Designing a minibinder against N-acetylglucosamine-6-phosphate deacetylase

The target was N-acetylglucosamine-6-phosphate deacetylase from Gammaproteobacteria, with the sequence MKYLKAPTICELETLLDSAGGSLLRVAVAPEAEGAMNAIDWLVSRGIKPSVAHTAATYEQASRAFSHGADCGVHLYNGMTGLHHREPGCCGAVLYHSVLAELIADGIHVHPVMMQLAYRMKGYQQIALITDCMRAGGLADGDYTLGAQTVTVTNGQAKTADGSLAGSTCSLDSALRNMVQLAHIPEWEAVQMASAIPAE
The starting binder, an 86-residue minibinder and the first incumbent, had the sequence GDDDDDGKYRFVMKLTIEMRDKNGRILTAYVNEYKNKDNDEFLVIIRIQYDDDDDDGYRVYQFKYTYDDDGEPRIRDFKLIEEKKN

Computed backbone of the complex, before any changes:
Amino acid sequence: MKYLKAPTICELETLLDSAGGSLLRVAVAPEAEGAMNAIDWLVSRGIKPSVAHTAATYEQASRAFSHGADCGVHLYNGMTGLHHREPGCCGAVLYHSVLAELIADGIHVHPVMMQLAYRMKGYQQIALITDCMRAGGLADGDYTLGAQTVTVTNGQAKTADGSLAGSTCSLDSALRNMVQLAHIPEWEAVQMASAIPAE
Amino acid sequence: GDDDDDGKYRFVMKLTIEMRDKNGRILTAYVNEYKNKDNDEFLVIIRIQYDDDDDDGYRVYQFKYTYDDDGEPRIRDFKLIEEKKN
Repeated sequence: MKYLKAPTICELETLLDSAGGSLLRVAVAPEAEGAMNAIDWLVSRGIKPSVAHTAATYEQASRAFSHGADCGVHLYNGMTGLHHREPGCCGAVLYHSVLAELIADGIHVHPVMMQLAYRMKGYQQIALITDCMRAGGLADGDYTLGAQTVTVTNGQAKTADGSLAGSTCSLDSALRNMVQLAHIPEWEAVQMASAIPAE
Repeated sequence: GDDDDDGKYRFVMKLTIEMRDKNGRILTAYVNEYKNKDNDEFLVIIRIQYDDDDDDGYRVYQFKYTYDDDGEPRIRDFKLIEEKKN
């Protein structure tokens, strides 16, 4: 069978339906053995998955995009880094014609890397986001996130491997960083913050 | 990455799922799925939390499932295993 039902997604939809809620978006880790089946199933239901929170190789992430995933969530963050012998998930998001969501807070992403993403993809394939976890309001300490521990220290949330778990950056700050620090033309940065995310 | 390395489970799936509740608030489910190495059972762990600044609570649920002969999932042992209230 090319793909099976995704029982976790089905169960969540059922719970949300009975509580009056709805499913908005699914991000899949492409390195998981069930990933392509899940993507195929979601696409068959008219849902185009994103790729996020992943240790995928370039080939695994590229395969996810070939199966119908259309976005890399928080480019550079929580995904396999760009390397000249293994381009990783970052490489796949930069290389393929997919949307890159970017947290331009100057903490998650260095301004040079903002500019590199802009040069590679252009403004039409970049959406500025805030990946707001409760880091800005949480007391320092450990919190459970699935099977991972998230540590909040001085207002920054990190997973056990040191990856940042969220951001307190406002969208206005992201715009300023793209323009002033990453030297991206203002009109295009505004599009990344407004028109591209609305699409 | 997210393998359960106590010898009983194999990592199968990792999902991040955005949802809207009945009041229009956005919440996120962080999902790990594992396969029991000794039988046909899957284990799912889900952490659900709101994405807004007003709510630092979360819930962690766990359930198990198998596929029947027709390929339909059969879910059981659904339970709350951890909770932080806002």
Every structure and every binding effect described here was computed by a model, and none was measured in an experiment.

The first round made one edit, Met19→Phe, on the binder's first strand. If tested, it was predicted to come out about level with the incumbent, which stayed unchanged. Met19 had rested against the target's Leu16, and Phe19 did the same in a slightly shifted pose. The likely reason is that both side chains are large and nonpolar, so a greasy contact was kept either way.

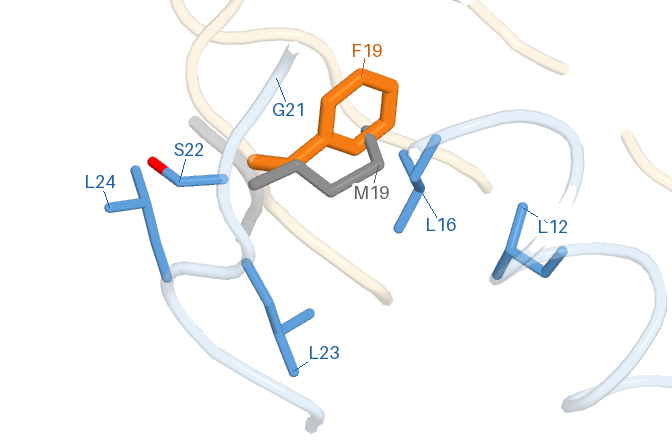
Close-up of Met19→Phe with the target's Leu12, Leu16, Gly21, Ser22, Leu23 and Leu24; the old side chain is gray, the new one orange and the target's residues blue. Each close-up shows one of several predicted models, with close polar atoms joined by dashes; some don't hold up in repeat predictions, and the text doesn't count them.

The next round tried Lys14→Tyr, also on the first strand. Adding it to the binder was expected to make binding far weaker, so the incumbent stayed. Lys14 had paired through its backbone with the target's Ala29, while its side chain lay against Ala29 and His53 and hydrogen-bonded to the backbone of His53. Tyr14 kept the backbone pairing and some contact with His53 but lost that side-chain hydrogen bond, and the neighbouring Thr16 also came away from His53. The loss of the lysine's polar contact probably contributed.

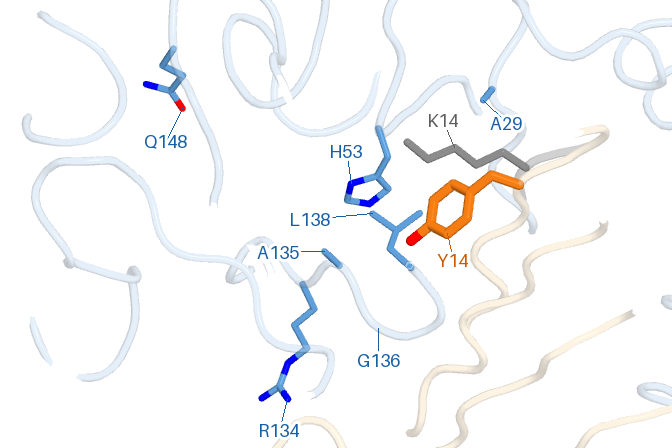
Close-up of Lys14→Tyr with the target's Ala29, His53, Arg134, Ala135, Gly136, Leu138 and Gln148.

Three edits then came together: Val12→Ile/Met19→Phe/Ile46→Met. Introducing them was predicted to raise the binder's affinity for the target, and the trio became the new incumbent. Ile12 kept the backbone hydrogen bonds that Val12 had made with the target's Glu33 and Gly34, though not its side-chain contact with Glu33. Phe19 now touched Leu12 as well as Leu16. Residue 46, on the third strand, sat at the margin of Thr8 before and after. The wider nonpolar contact at Phe19 may have helped, but that edit alone had made little difference, and the round could not say which of the three mattered.

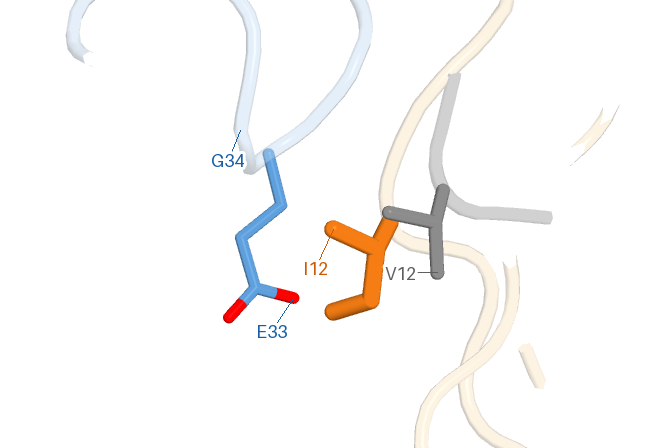
Close-up of Val12→Ile with the target's Glu33 and Gly34.

The following round combined Phe19→Met/Glu33→Met/Met46→Ile, two of which restored starting residues. Relative to the incumbent, the modelled interaction was far weaker, and nothing was carried forward. Met19 in fact touched more of the target than Phe19 had, reaching Leu15, Leu16, Ala19 and Leu23. The binder's Glu33, on the second strand, had hydrogen-bonded to the target's Thr8, and Met33 made no steady contact. Contacts from Thr16, Tyr65 and Tyr67 to the target also disappeared. A nonpolar methionine cannot replace glutamate's hydrogen bond, which may be part of the reason, but the edits were not separated.

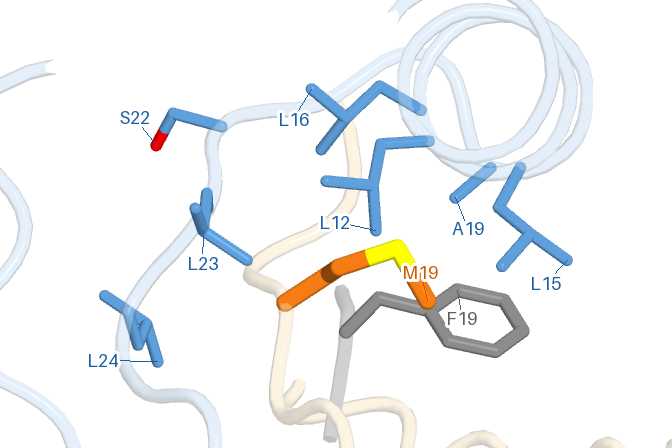
Close-up of Phe19→Met with the target's Leu12, Leu15, Leu16, Ala19, Ser22, Leu23 and Leu24.

Arg59→Gln, on the fourth strand, was tested alone. If made, it was predicted to come out about level with the incumbent, which was kept. Neither Arg59 nor Gln59 had a steady contact with the target, so losing the positive charge there probably cost little because nothing on the target depended on it.

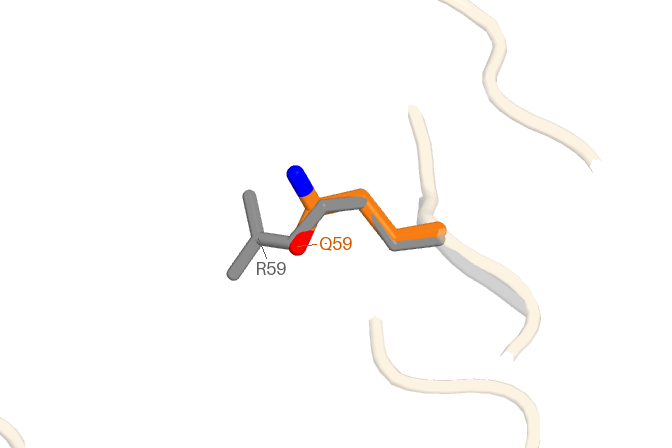
Close-up of Arg59→Gln, where no target residue is close enough to be drawn.

Position 19 was then revisited with Phe19→Asn. Adding this edit was expected to make binding weaker, and the incumbent stayed. Phe19 had packed against the target's Leu12 and Leu16. Asn19 kept Leu16, gave up Leu12, and turned to Gly21 and Ser22, where its side chain hydrogen-bonded to the backbone of Ser22. The binder's Glu18 also gained a salt bridge with the target's Arg25. These polar gains did not make up the difference, perhaps because a small polar side chain is a poor substitute for a large nonpolar one beside leucines.

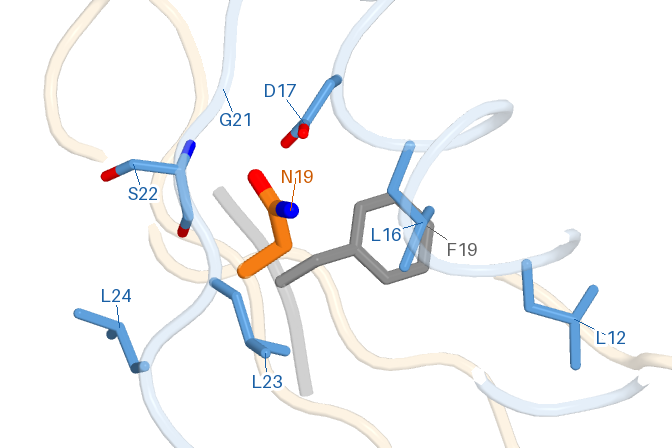
Close-up of Phe19→Asn with the target's Leu12, Leu16, Asp17, Gly21, Ser22, Leu23 and Leu24.

Next came Glu33→Phe, on the binder's second strand. Introducing it was predicted to lower affinity for the target by a large margin, and the edit was dropped. Glu33 had hydrogen-bonded to the target's Thr8. The model could not place the Phe33 version with confidence, so its new contacts cannot be read. What is certain is that phenylalanine has neither the charge nor the hydrogen-bonding side chain of glutamate, a plausible source of the loss.

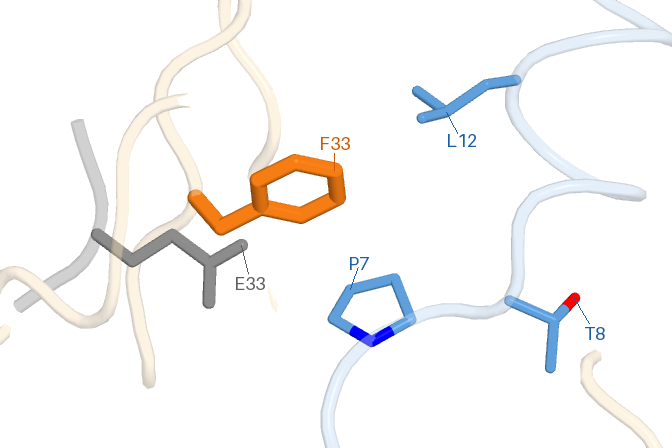
Close-up of Glu33→Phe with the target's Pro7, Thr8 and Leu12.

Another round joined Arg10→Glu/Met13→Phe/Tyr65→Arg. Relative to the incumbent, it made the predicted interaction far weaker, so none of the three was kept. Arg10, on the first strand, had formed a salt bridge with the target's Glu33, whereas Glu10 placed a like charge close to it. Phe13 still packed on Gly34 and Ala38. Arg65 exchanged a contact with Pro7 for a salt bridge with the target's Glu11, but elsewhere the binder's Glu72 lost its salt bridge with Lys5. Turning attraction into repulsion at position 10 is a likely contributor, though the edits were not tested apart.

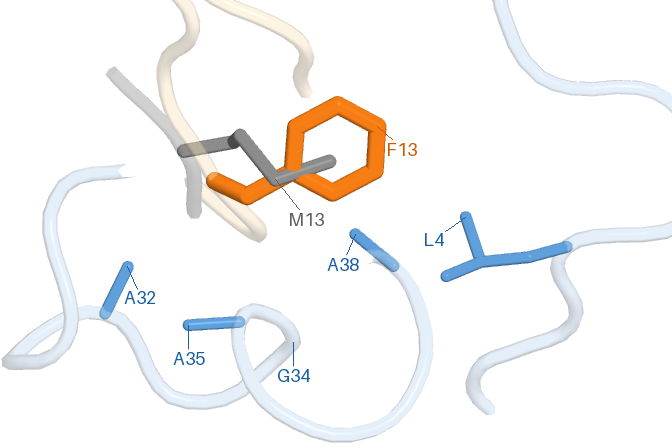
Close-up of Met13→Phe with the target's Leu4, Ala32, Gly34, Ala35 and Ala38.

Glu33→Thr tried a small polar residue in place of the binder's glutamate. If tested, it was expected to come out behind the incumbent, which stood. The hydrogen bond from Glu33 to the target's Thr8 was replaced by one from Thr33 to Glu11, along with packing on that residue. One hydrogen bond had been exchanged for another, so the loss may owe something to the missing negative charge.

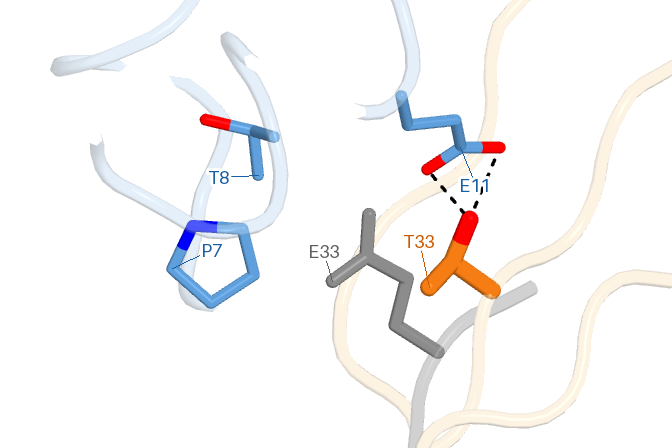
Close-up of Glu33→Thr with the target's Pro7, Thr8 and Glu11.

Glu33→Gln offered a closer test, since glutamine is nearly the same size as glutamate but uncharged. Adding it was still predicted to make binding weaker, and Glu33 was retained. Gln33 kept the hydrogen bond to the target's Thr8, and other binder residues even gained contacts: Lys22 with Ala19, and Ala29 and Met46 with Leu12. The contacts therefore do not explain the drop. The missing charge remains a possible reason, although no charged partner for it was seen.

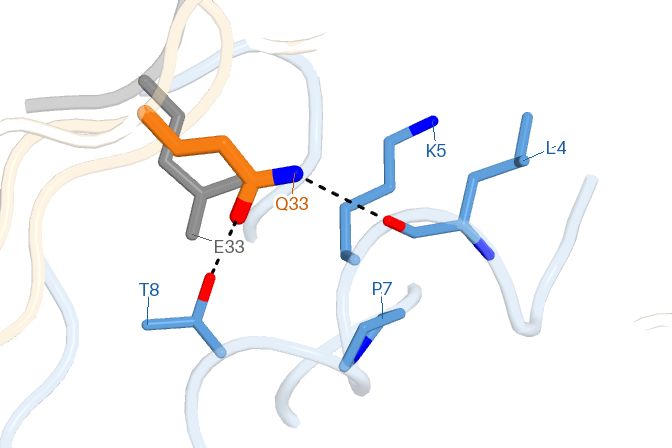
Close-up of Glu33→Gln with the target's Leu4, Lys5, Pro7 and Thr8.

The next edit was Met13→Leu, on the first strand. Introducing it was predicted to raise affinity for the target, and Leu13 entered the new incumbent. Met13 had packed against the target's Gly34 and Ala38, and Leu13 touched the same two residues. The contact list does not account for the gain; leucine's shorter, branched side chain may simply have suited these small neighbours better.

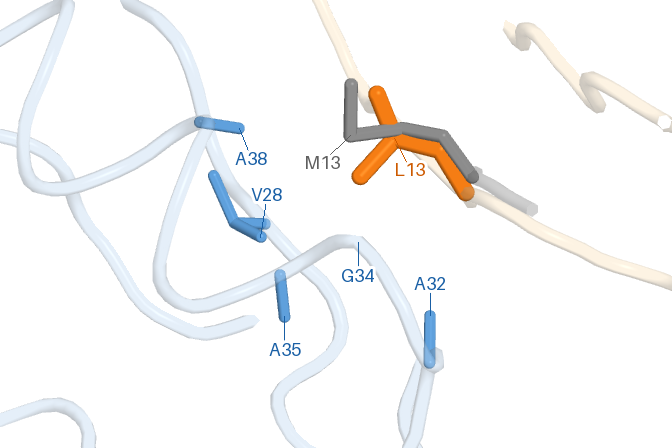
Close-up of Met13→Leu with the target's Val28, Ala32, Gly34, Ala35 and Ala38.

Gly7→Arg/Ile26→Asn/Tyr61→Phe were then made together. Relative to the incumbent, they left the modelled interaction about as strong, and the incumbent was unchanged. Positions 7 and 61 had no steady contact with the target before or after. Ile26, on the second strand, had packed on Leu24, a contact that nearly vanished with Asn26, and Arg10 lost its packing on the target's Glu33. With most of the change away from the target, little effect is unsurprising, though small opposing effects could be hidden in the group.

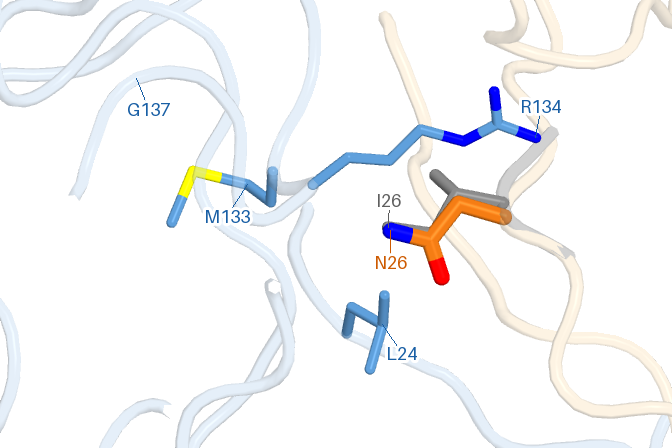
Close-up of Ile26→Asn with the target's Leu24, Met133, Arg134 and Gly137.

Another group was Arg20→Met/Val31→Ala/Tyr65→Phe. If tested, it was predicted to come out about level with the incumbent, which remained in place. Met20 kept both the backbone pairing with the target's Ser22 and the packing on Leu24, and Phe65 still packed on Pro7. Ala31 made only marginal contact with Thr8, where Val31 had packed, while Leu15 and Phe19 picked up new neighbours. Phenylalanine keeps tyrosine's aromatic ring, which probably explains why the Pro7 contact survived.

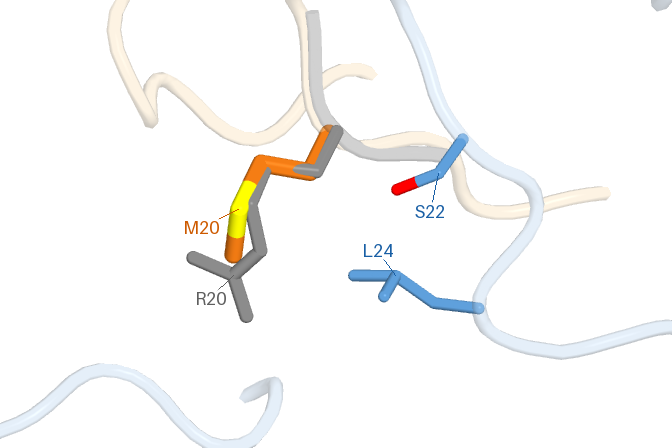
Close-up of Arg20→Met with the target's Ser22 and Leu24, the old binder laid onto the new pose.

Leu13→Ile/Lys14→Ile/Ile26→Ala followed. Adding all three was expected to make binding far weaker, so they were rejected. Ile13 contacted the target's Ala32 and Gly34 but no longer Ala38. Ile14 lost the backbone pairing with Ala29 and every steady contact with His53, and Ala26 no longer reached Leu24. Isoleucine cannot supply the hydrogen bond that Lys14 made to the backbone of His53, a probable part of the loss, but the round did not isolate it.

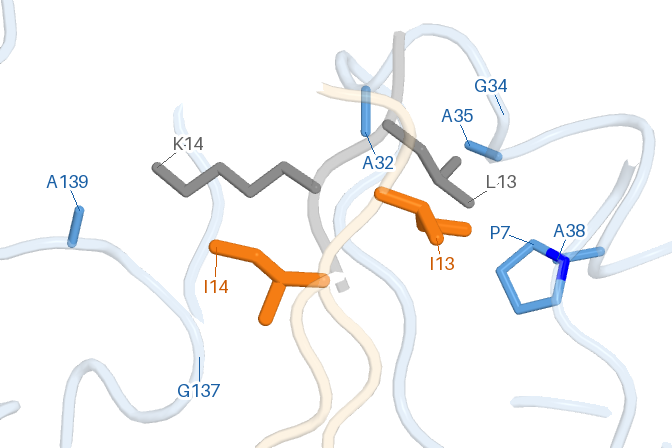
Close-up of Leu13→Ile and Lys14→Ile with the target's Pro7, Ala32, Gly34, Ala35, Ala38, Gly137 and Ala139.

The next combination was Phe19→Met/Asp53→Pro/Arg74→Val. Introducing it was predicted to leave affinity for the target about the same, and the incumbent was kept. Met19 packed on the target's Leu12 and Leu16, where Phe19 had touched only Leu16. Asp53, in a loop, had lain against Cys132 with its charge close to the like-charged Asp131; Pro53 touched neither. Residue 74 made no steady contact in either form. Relief from the like charges may have offset the lost packing, though the grouping leaves this open.

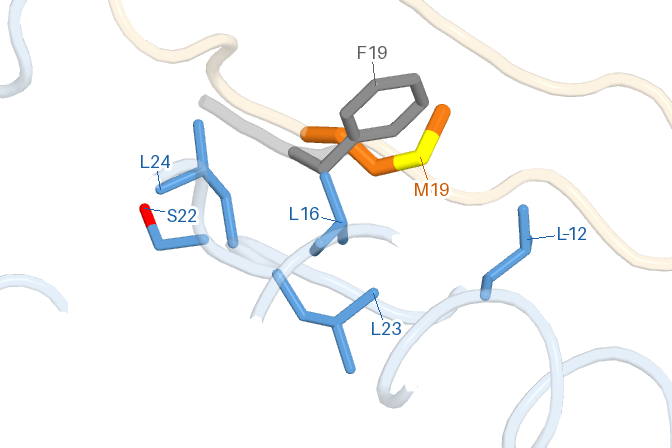
Close-up of Phe19→Met with the target's Leu12, Leu16, Ser22, Leu23 and Leu24.

The last round placed three edits on the first strand: Ile17→Ala/Phe19→Gln/Arg20→Glu. Relative to the incumbent, they made the modelled interaction weaker, and none was adopted. Ala17 kept the target's Leu12 but lost Val26. Gln19 gained hydrogen bonds to the backbones of Leu16 and Gly21, while Glu20 lost the backbone pairing with Ser22. Less nonpolar surface at positions 17 and 19 may have contributed, but the share of each edit is unknown.

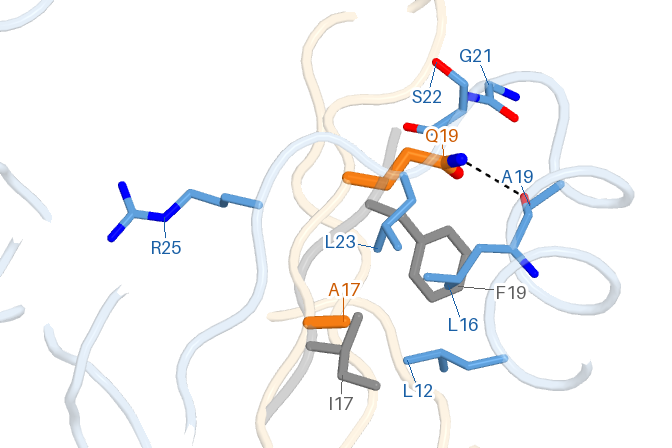
Close-up of Ile17→Ala and Phe19→Gln with the target's Leu12, Leu16, Ala19, Gly21, Ser22, Leu23 and Arg25, the old binder laid onto the new pose.

The overall best was therefore the incumbent that had gained Leu13. It differed from the starting binder by Val12→Ile, Met13→Leu, Met19→Phe and Ile46→Met, and was predicted to bind far better, with the sequence GDDDDDGKYRFILKLTIEFRDKNGRILTAYVNEYKNKDNDEFLVIMRIQYDDDDDDGYRVYQFKYTYDDDGEPRIRDFKLIEEKKN

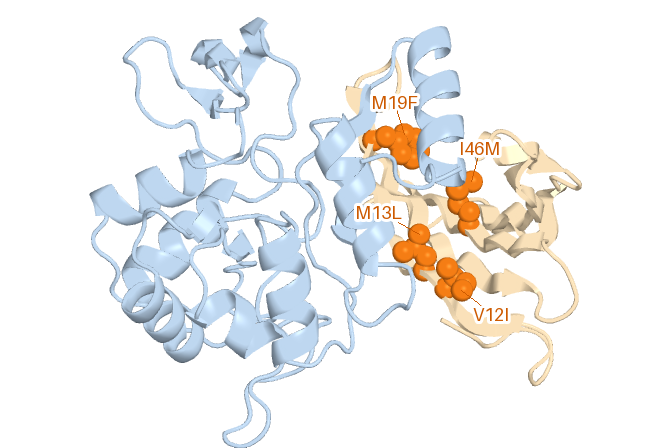
The whole final complex, with the target in pale blue, the binder in pale orange and the side chains that differ from the start as orange spheres.

Taken together, the predictions favor a binder whose first strand pairs with the target's strand from Ser22 to Ala29 and continues to Gly34. Along it, they favor lysine at position 14, beside Ala29 and His53: tyrosine alone was far worse, and isoleucine fell in a far worse group. At position 13, next to Gly34 and Ala38, leucine was preferred to methionine, while phenylalanine and isoleucine appeared only in losing groups. Position 19, facing Leu12 and Leu16, calls for a large nonpolar side chain. Phenylalanine and methionine seemed nearly interchangeable there, whereas asparagine was worse and glutamine belonged to a weaker group. On the second strand, the binder's Glu33 is best left alone, since threonine, glutamine and phenylalanine each did worse singly, even when a hydrogen bond remained.

Other lessons are less certain. A positive charge at position 10 suits the target's Glu33, and a negative one there is best avoided, though its reversal was tested only in company. Isoleucine at 12 and methionine at 46 arrived with a successful group, so their own value is unresolved. An aromatic residue at 65 can rest on Pro7, and phenylalanine was tolerated there within a neutral group. Position 59, away from the target, appears free to vary, and changes at 7, 61 and 74 were tolerated in groups. The broad pattern is to keep nonpolar bulk against the leucines, keep the lysine near His53 and the glutamate near Thr8, and avoid trading either for a residue that only fills space.